Student: The surface this nanobody covers is mostly helical and rich in charged side chains, and it belongs to a transposase from Enterococcus. Here are the starting sequences, each numbered straight along its chain.
Target: FHIVQHLNRFFDAVRKRVMKTLDQKDPIQAKQYRQLKSLFKLLLKSEDRLDYNTLTKRRNYNWRLLTETEVVDRLLKISPELKTAYRYYQDLLTAYQEKDPDTFFQLLRAMPGEVPLELHHIKKAFFKYEKGIRLALLKKYSNARLENLHTGFCCKVLNLLSNKVE
Starting binder: QVQLVESGGGLVQAGGSLRLSCAASGYDPDRYSIGWFRQAPGKEREGVAAMLEYLGLTLYADSVKGRFTISRDKGKNTVYLQMDSLKPEDTATYYCAASRYLRLTASGYQWGQGTQVTVSS

Predicted complex (target, then binder):
Amino acid sequence: FHIVQHLNRFFDAVRKRVMKTLDQKDPIQAKQYRQLKSLFKLLLKSEDRLDYNTLTKRRNYNWRLLTETEVVDRLLKISPELKTAYRYYQDLLTAYQEKDPDTFFQLLRAMPGEVPLELHHIKKAFFKYEKGIRLALLKKYSNARLENLHTGFCCKVLNLLSNKVE
Amino acid sequence: QVQLVESGGGLVQAGGSLRLSCAASGYDPDRYSIGWFRQAPGKEREGVAAMLEYLGLTLYADSVKGRFTISRDKGKNTVYLQMDSLKPEDTATYYCAASRYLRLTASGYQWGQGTQVTVSS
């Protein structure tokens, strides 16, 4: 049972649905569509790994110098729904990465009933398997094994999701 | 710009109480949570308590559950950490921080200057 895969699928489904609401005949919204399509990897990156110091020229923002965090902030302004989904996604991902099942399930219980449908489905699955998830997070496997799973699996999911975005 | 000012630290005997204050302004509560973190000499900064206003949720490190309470003054943009039953292990510099996501590990983008708490045995 791959928690990170489910979290990534949830957030990416919200991103794709938001992209489908953008009117490509509107020049502003067409640009927003391209931004979400080309820069999605920054949204799937753990927020604690985003670079907030290095300025890079960004083609999608008229070659302005922006950090990764500034790009993420601009992407999230495209849709309040995307911004809310990002908060849920990043908080859950962080609790998982910190091996903190109490926080992970407290977050899930505290979320409102009107969460995005994509999150609602994975909430049900996470609660159904709660005992197994808690046991897996509390077991002390080698850090190298767990780190390789997070890094390698996250990269594979990013590549898969990149290939599916139309 | 986020502005964070901590106060209320000091020297206290084990079993005693302190209340830390964080005057916080210029942050977007839709994007940031306010939390308390601490760092003892020679150790990594660790999360103590966090308040997620968008969920109405407060979170605590296991080491402080039942002893520490995070709260907010609705009228003053001030976040408090009430620390009861203090132990010498709680000795540290305490920081108020604004963070984009709920973590009890050091990951905040905006930090205050810190306030020293020393608990004598």
């Amino acid at each position: 049972f791959h928690i990170v895969q489910h979290l990534n699928r949830f957030f990416d489904a919200v991103r794709k649905r938001v992209m489908k609401t953008l009117d490509q005949k509107d020049p502003i919204q067409a640009k927003q569509y391209r931004q979400l399509k080309s820069l999605f990897k920054l949204l799937l990156k753990s927020e604690d790994r985003l670079d907030y110091n290095t300025l890079t020229k960004r083609r999608n923002y008229n070659w302005r110098l922006l950090t990764e965090t500034e790009v993420v902030d601009r992407l999230l302004k495209i849709s309040p729904e995307l911004k809310t989904a990002y908060r849920y996604y990043q908080d859950l991902l962080t609790a998982y990465q910190e091996k903190d099942p109490d926080t992970f399930f407290q977050l899930l219980r505290a979320m409102p009933g009107e969460v995005p449908l994509e999150l609602h489905h994975i909430k049900k699955a996470f609660f159904k398997y709660e005992k197994g998830i808690r046991l897996a997070l509390l077991k002390k496997y080698s850090n190298a094994r767990l780190e390789n799973l997070h890094t390698g699996f996250c990269c594979k999911v990013l590549n898969l999701l990149s290939n599916k975005v139309e | 710009q986020v502005q964070l000012v901590e106060s209320g630290g000091g020297l206290v005997q084990a079993g005693g109480s302190l209340r830390l204050s964080c005057a916080a302004s210029g942050y977007d509560p839709d994007r940031y949570s306010i939390g308390w973190f601490r760092q003892a000499p020679g150790k990594e900064r660790e999360g103590v308590a966090a308040m997620l206003e968008y969920l109405g949720l407060t979170l605590y490190a296991d080491s402080v559950k039942g002893r520490f309470t995070i709260s907010r003054d609705k009228g003053k943009n001030t976040v408090y950490l009430q620390m009861d039953s203090l132990k010498p292990e709680d000795t540290a510099t305490y920081y108020c921080a604004a963070s984009r996501y709920l973590r009890l590990t050091a990951s905040g983008y905006q930090w205050g200057q810190g306030t020293q708490v020393t608990v004598s045995s």
What holds the two together at the outset?

Tutor: Mostly charge at the edges and greasy contact in the middle. In CDR1, the binder's D28 and R31 form salt bridges with the target's K83 and D73. In CDR2, binder Y54 lies over the target's R87 and Y88, while L55, L57 and L59 cover a patch including A110, M111 and Q106. In CDR3, binder R100 pairs with the target's E47 and R103 with its E98. Bear in mind that the poses and the verdicts on binding both come from structure prediction; nothing here has been measured.

Student: Start with CDR1. Is binding gained or reduced with R31->D?

Tutor: Gained, by a plain margin in the prediction, so D31 is carried forward. R31 paired with the target's D73, and its backbone hydrogen-bonded to R87. D31 instead forms a salt bridge with the target's K83. The likely reason is that an acid suits this basic corner, though the pose also shifts.

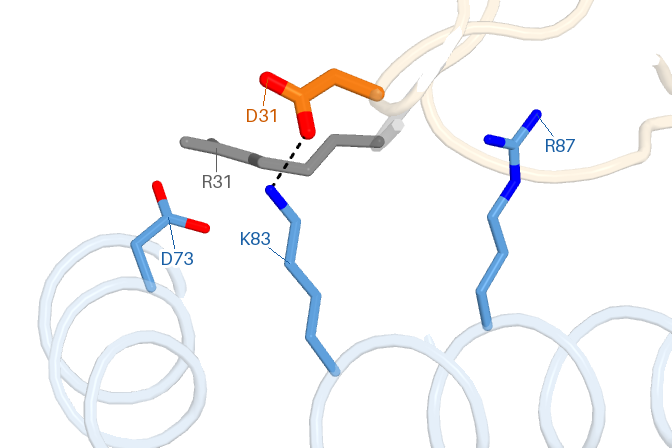
Close-up of R31->D, with the target's D73, K83 and R87. Dashes in these pictures mark polar contacts in a single prediction; the discussion ignores those that don't recur across predictions.

Student: Now CDR3. Tell me what Y101->T does to affinity for the target.

Tutor: It raises it, and by a lot, according to the model; T101 joins the incumbent. Y101 rested on the target's E47, Y86 and R87. The smaller T101 hydrogen-bonds to E47 and touches Q90. Nearby, binder R100 gains a salt bridge with E47, while R103 gives one up. Perhaps the smaller side chain leaves R100 room to reach that acid.

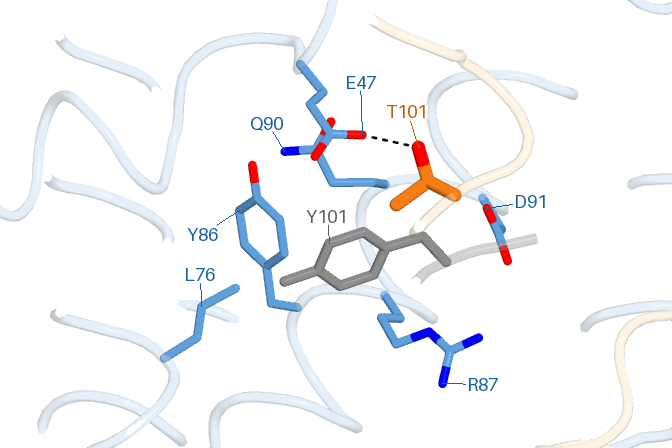
Close-up of Y101->T, with the target's E47, L76, Y86, R87, Q90 and D91.

Student: Classify the effect of R103->Q, also in CDR3, on interface affinity: enhancing, neutral, or detrimental?

Tutor: Detrimental, and severely so in the prediction; R103 stays. In the incumbent it forms a salt bridge with the target's D48, hydrogen-bonds to T94 and Q97, and lies against E47. With Q103 the model can't settle on a pose. Glutamine is polar but uncharged, so it can't replace the salt bridge, which probably matters beside these acids.

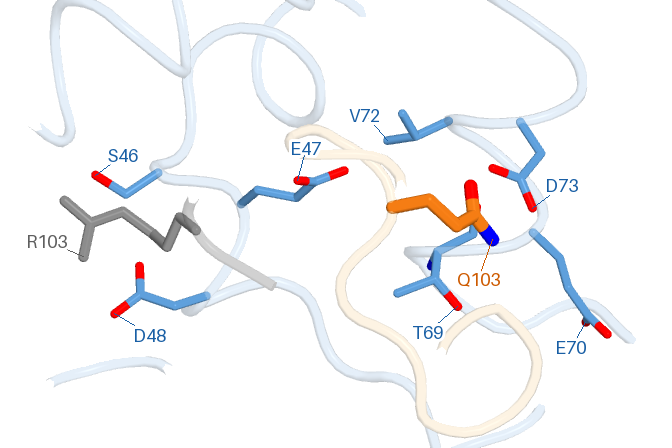
Close-up of R103->Q, the variant laid onto the earlier design's pose, with the target's S46, E47, D48, T69, E70, V72 and D73.

Student: Back in CDR1, is binding gained or reduced with S33->P?

Tutor: Reduced, sharply, on the computed call, and S33 is kept. Its side chain hydrogen-bonds to the target's R87. Proline's side chain can't do that, which may be why no trustworthy pose emerges.

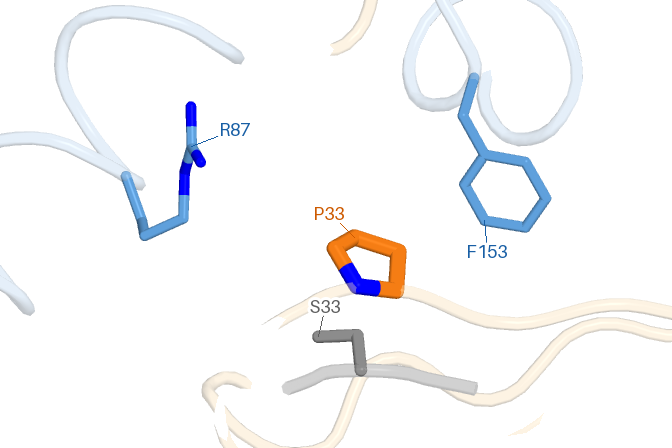
Close-up of S33->P, with the target's R87 and F153.

Student: Tell me what D30->M + R100->W + A106->L does to affinity for the target.

Tutor: It is predicted to lower it greatly, so the incumbent stands. R100 had salt bridges with the target's E47 and D73; W100 only grazes E47 and R87. M30 loses a backbone hydrogen bond to R87, and L106 loses A106's contact with Y52. Swapping a positive charge for a neutral ring beside two acids looks costly, but this candidate can't divide the blame among three substitutions.

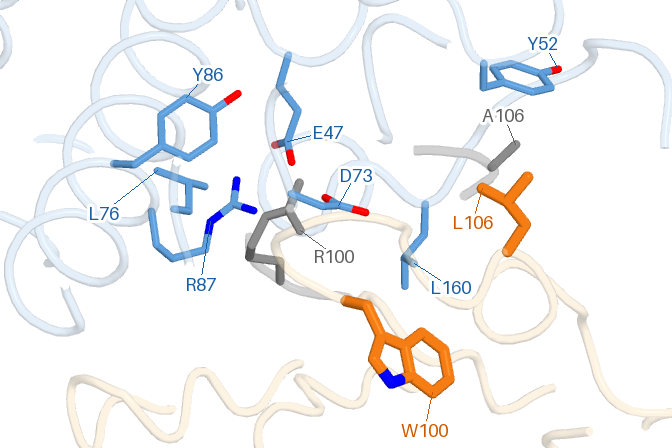
Close-up of R100->W + A106->L, with the target's E47, Y52, D73, L76, Y86, R87 and L160.

Student: In CDR2, classify the effect of L55->Y on interface affinity: enhancing, neutral, or detrimental?

Tutor: Detrimental by a wide margin, the model says, and L55 remains. L55 sits against the target's Y88, A110 and P112. Y55 actually touches more residues and hydrogen-bonds to D91. Yet neighboring Y54 loses its hydrogen bonds to the backbone of R87 and Y88, and S33 loses its bond to R87. A bulkier side chain may be disturbing the neighbors.

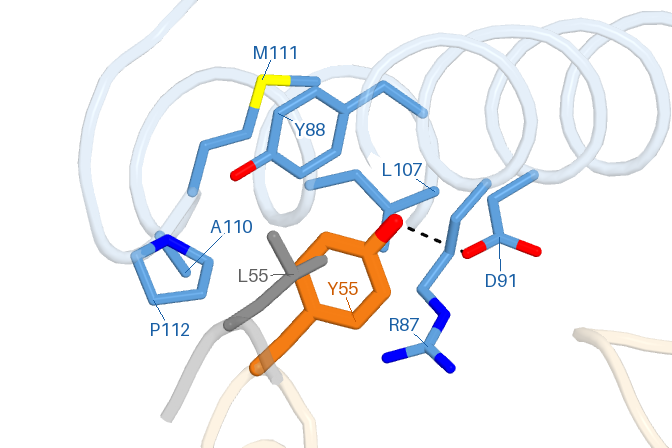
Close-up of L55->Y, with the target's R87, Y88, D91, L107, A110, M111 and P112.

Student: Is binding gained or reduced with R100->S in CDR3?

Tutor: Reduced, and heavily, in the prediction; R100 is retained. Its salt bridges with the target's E47 and D73 vanish, and S100 merely brushes R87. T101 also loses its contacts with E47 and Q90. The simplest inference is that a short, neutral side chain can't answer two acids.

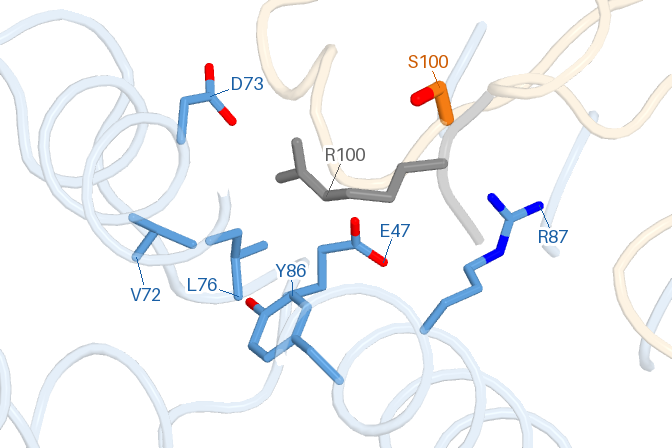
Close-up of R100->S, with the target's E47, V72, D73, L76, Y86 and R87.

Student: Tell me what L52->Q, in CDR2, does to affinity for the target.

Tutor: It lowers it markedly, by the model's reckoning, so L52 stays. L52 makes only slight contact with the target's D91 and L107, whereas Q52 hydrogen-bonds to D91. Still, the pose shifts: Y54 no longer lies on Y88, nor L59 on Q106. The contacts show what is lost but not why; a polar group may simply fit poorly where leucine was.

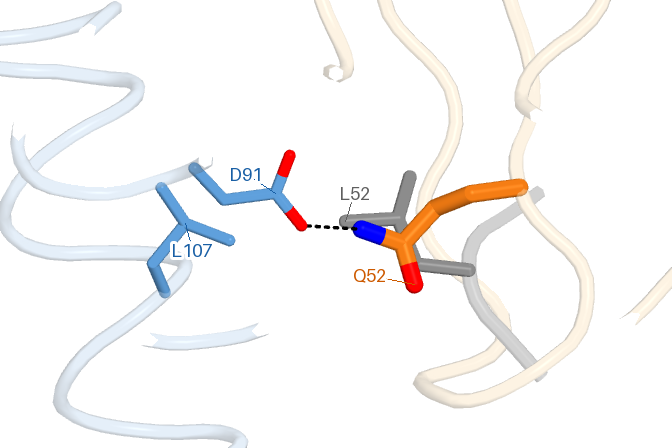
Close-up of L52->Q, with the target's D91 and L107.

Student: Classify the effect of L59->A + S107->R + Y109->D, spanning CDR2 and CDR3, on interface affinity: enhancing, neutral, or detrimental?

Tutor: Detrimental, with a large predicted drop; none is adopted. L59 rests on the target's T103 and Q106, but in the shifted pose A59 meets L160 and L161 instead. R107 grazes Y52, and position 109 has no lasting contact either way. Y54 also loses its hydrogen bonds to the backbone of R87 and Y88. Alanine's smaller greasy surface could contribute, but the three changes aren't separated.

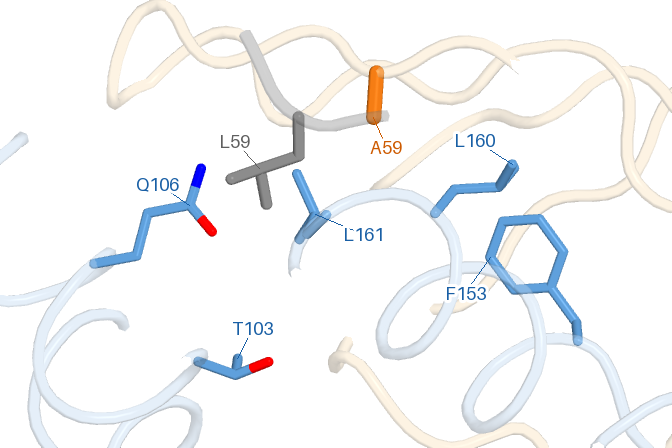
Close-up of L59->A, with the target's T103, Q106, F153, L160 and L161.

Student: Is binding gained or reduced with Y54->W in CDR2 plus L104->G + A106->P in CDR3?

Tutor: Reduced, again by a large computed margin, and the incumbent is unchanged. Y54 lies on the target's R87 and Y88, and its side chain hydrogen-bonds to D91 and to the backbone of both those residues. A106 touches Y52, while L104 has no steady contact. The triple variant yields no reliable pose. Tryptophan lacks tyrosine's hydroxyl, a plausible handicap, but G104 and P106 could equally be at fault.

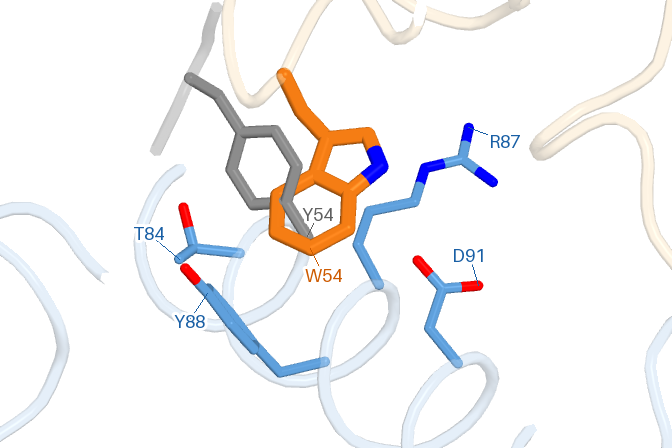
Close-up of Y54->W, with the target's T84, R87, Y88 and D91.

Student: Tell me what L52->V + T105->S + A106->G does to affinity for the target.

Tutor: It is expected to lower it strongly, so all three are dropped. V52 still grazes the target's D91, and S105 gains a hydrogen bond to E98, but G106 loses contact with Y52. Elsewhere, L57 comes off Q106 and L59 off T103. Each new side chain is smaller than the old, which may loosen the fit; no single one can be blamed.

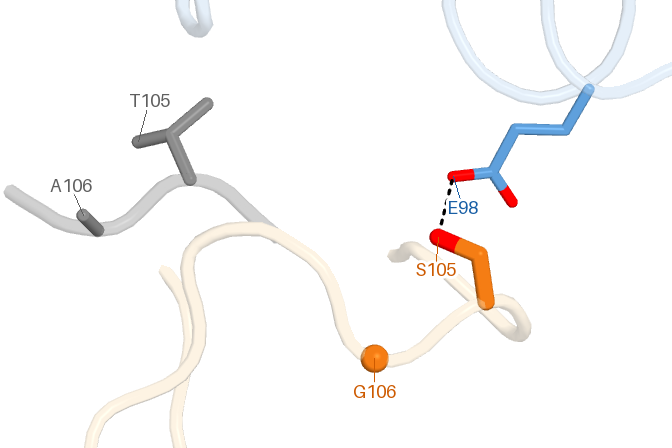
Close-up of T105->S + A106->G, the old binder laid onto the new pose, with the target's E98.

Student: Classify the effect of D31->W + Y32->Q in CDR1, with T105->Y in CDR3, on interface affinity: enhancing, neutral, or detrimental?

Tutor: Enhancing, by a plain predicted margin, and all three are carried forward. D31's salt bridge with the target's K83 gives way to W31 lying across L76, K77 and K83. Q32 keeps the backbone hydrogen bond to R87, and Y105 has no steady contact. R103 also gains a salt bridge with E98. A broad aromatic ring can cover leucine and the greasy stretches of lysine, so W31 is a reasonable suspect, not a proven cause.

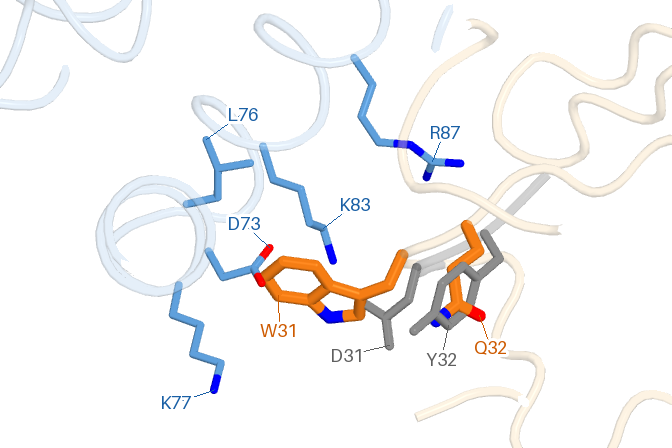
Close-up of D31->W + Y32->Q, with the target's D73, L76, K77, K83 and R87.

Student: Is binding gained or reduced with T101->S?

Tutor: Reduced, plainly though not drastically, in the prediction; T101 stays. It rests on the target's E47 and Q90. S101 hydrogen-bonds to E47 but loses that packing, and R100 comes away from V72. Serine lacks threonine's methyl group, which may account for the lost contact.

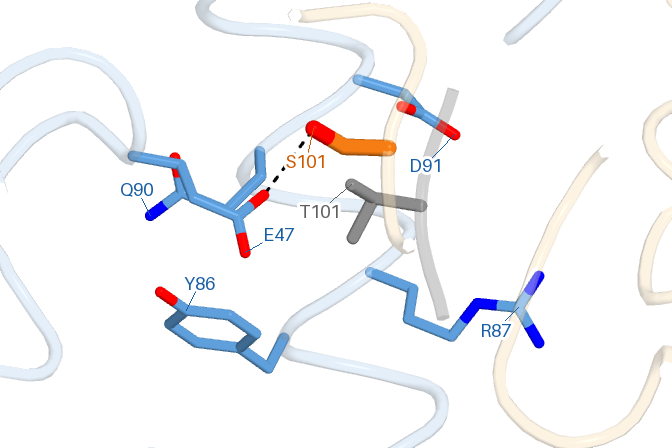
Close-up of T101->S, with the target's E47, Y86, R87, Q90 and D91.

Student: Tell me what D30->I + Q32->R + Y105->W does to affinity for the target.

Tutor: It lowers it severely, the model predicts, and the incumbent holds. The backbones of D30 and Q32 both hydrogen-bond to the target's R87, and D30's also reaches K83. The variant has no dependable pose, so its contacts can't explain the loss. R32 would put a positive charge near two others, but the blame is shared for now.

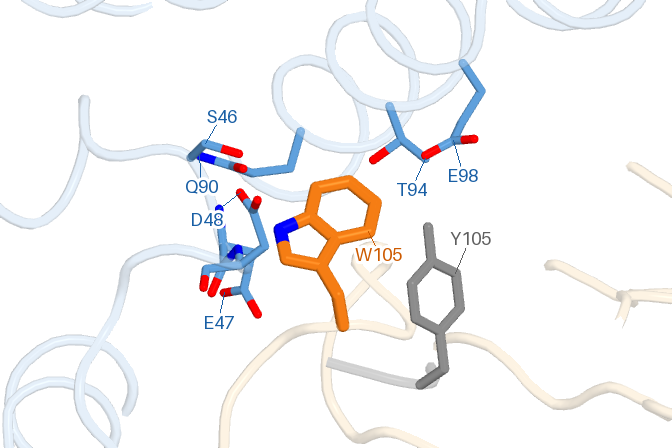
Close-up of Y105->W, the variant laid onto the earlier design's pose, with the target's S46, E47, D48, Q90, T94 and E98.

Student: Then take one piece alone: classify the effect of D30->I on interface affinity: enhancing, neutral, or detrimental?

Tutor: Detrimental, and strongly so by computation, so D30 remains. This single substitution is enough for a large predicted loss. I30 keeps its backbone bond to the target's R87 but loses the one to K83, and W31 leaves K77. Removing a negative charge near basic residues is a likely factor.

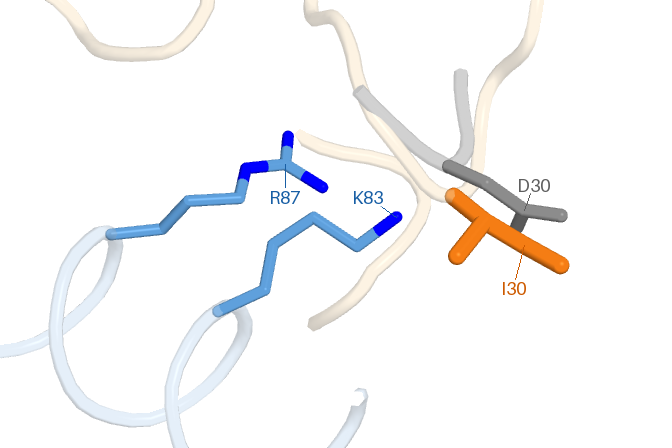
Close-up of D30->I, with the target's K83 and R87.

Student: Next door, is binding gained or reduced with P29->E?

Tutor: Reduced, by a large predicted amount, and P29 stays. Its backbone hydrogen-bonds to the target's R87; E29 has no steady contact, and W31 leaves L76 and K77. An added acid might have seemed welcome near K83, so charge doesn't explain this. Losing proline's rigidity may let the loop move.

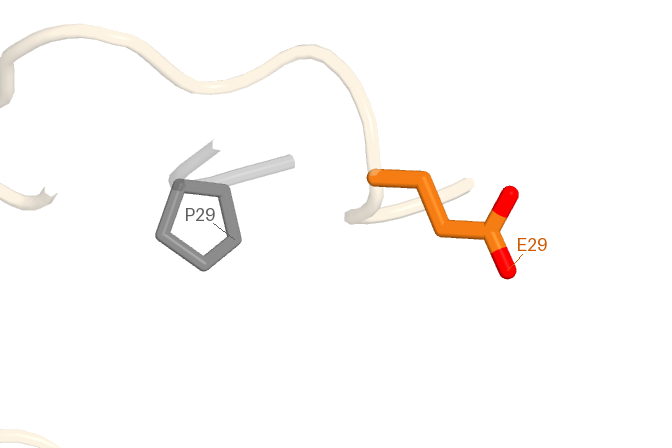
Close-up of P29->E, the old binder laid onto the new pose, with no target residue near enough to be drawn.

Student: Tell me what S107->R, on its own in CDR3, does to affinity for the target.

Tutor: It lowers it, plainly, in the model's estimate, so S107 is kept. S107 sits against the target's Y52, whereas R107 moves to D48 without forming a salt bridge. Y54 also loses its hydrogen bond to the backbone of Y88. Arginine's bulk may be the problem.

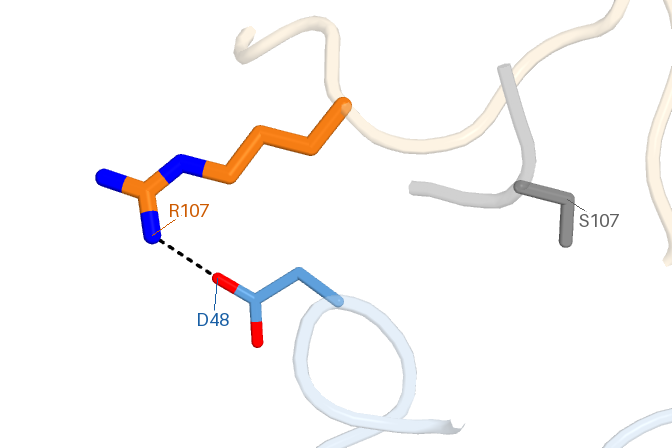
Close-up of S107->R, the old binder laid onto the new pose, with the target's D48.

Student: So which design finishes on top?

Tutor: The incumbent carrying R31->W, Y32->Q, Y101->T and T105->Y, predicted to be far better than the start.
Final binder: QVQLVESGGGLVQAGGSLRLSCAASGYDPDWQSIGWFRQAPGKEREGVAAMLEYLGLTLYADSVKGRFTISRDKGKNTVYLQMDSLKPEDTATYYCAASRTLRLYASGYQWGQGTQVTVSS

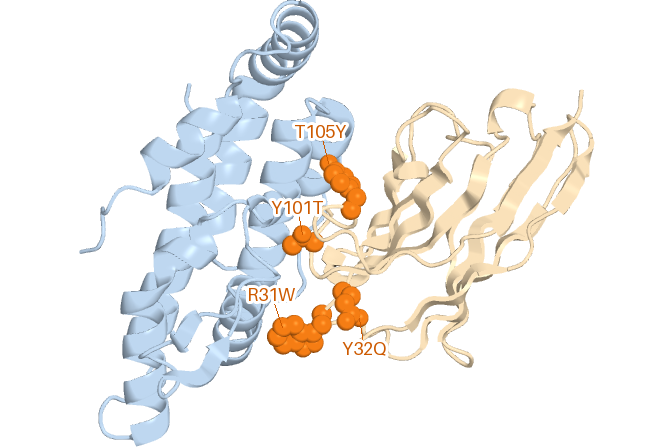
The whole final complex, target pale blue and binder pale orange, with the side chains that differ from the start as orange spheres.

Student: What does this target want from a binder?

Tutor: The predictions favor long, positive side chains in CDR3 facing the target's acids: R100 toward E47 and D73, R103 toward E98. Neutral replacements at either position fare far worse. Between them, position 101 favors a small side chain that still has a methyl: threonine outdoes both tyrosine and serine.

In CDR1, position 31 faces L76, K77 and K83. An acid is favored over arginine there, and tryptophan looks better still, though it arrived with two other changes. P29, D30 and S33 are best left alone, since a single substitution at each is predicted to cost a great deal.

In CDR2, keep L52 and L55, and treat Y54 and L59 as probable anchors; those last two were changed only in company. Avoid bulk at 55 and 107, and don't assume that an extra contact or hydrogen bond means tighter binding: Y55 and Q52 each gain one, yet both are predicted to be much weaker.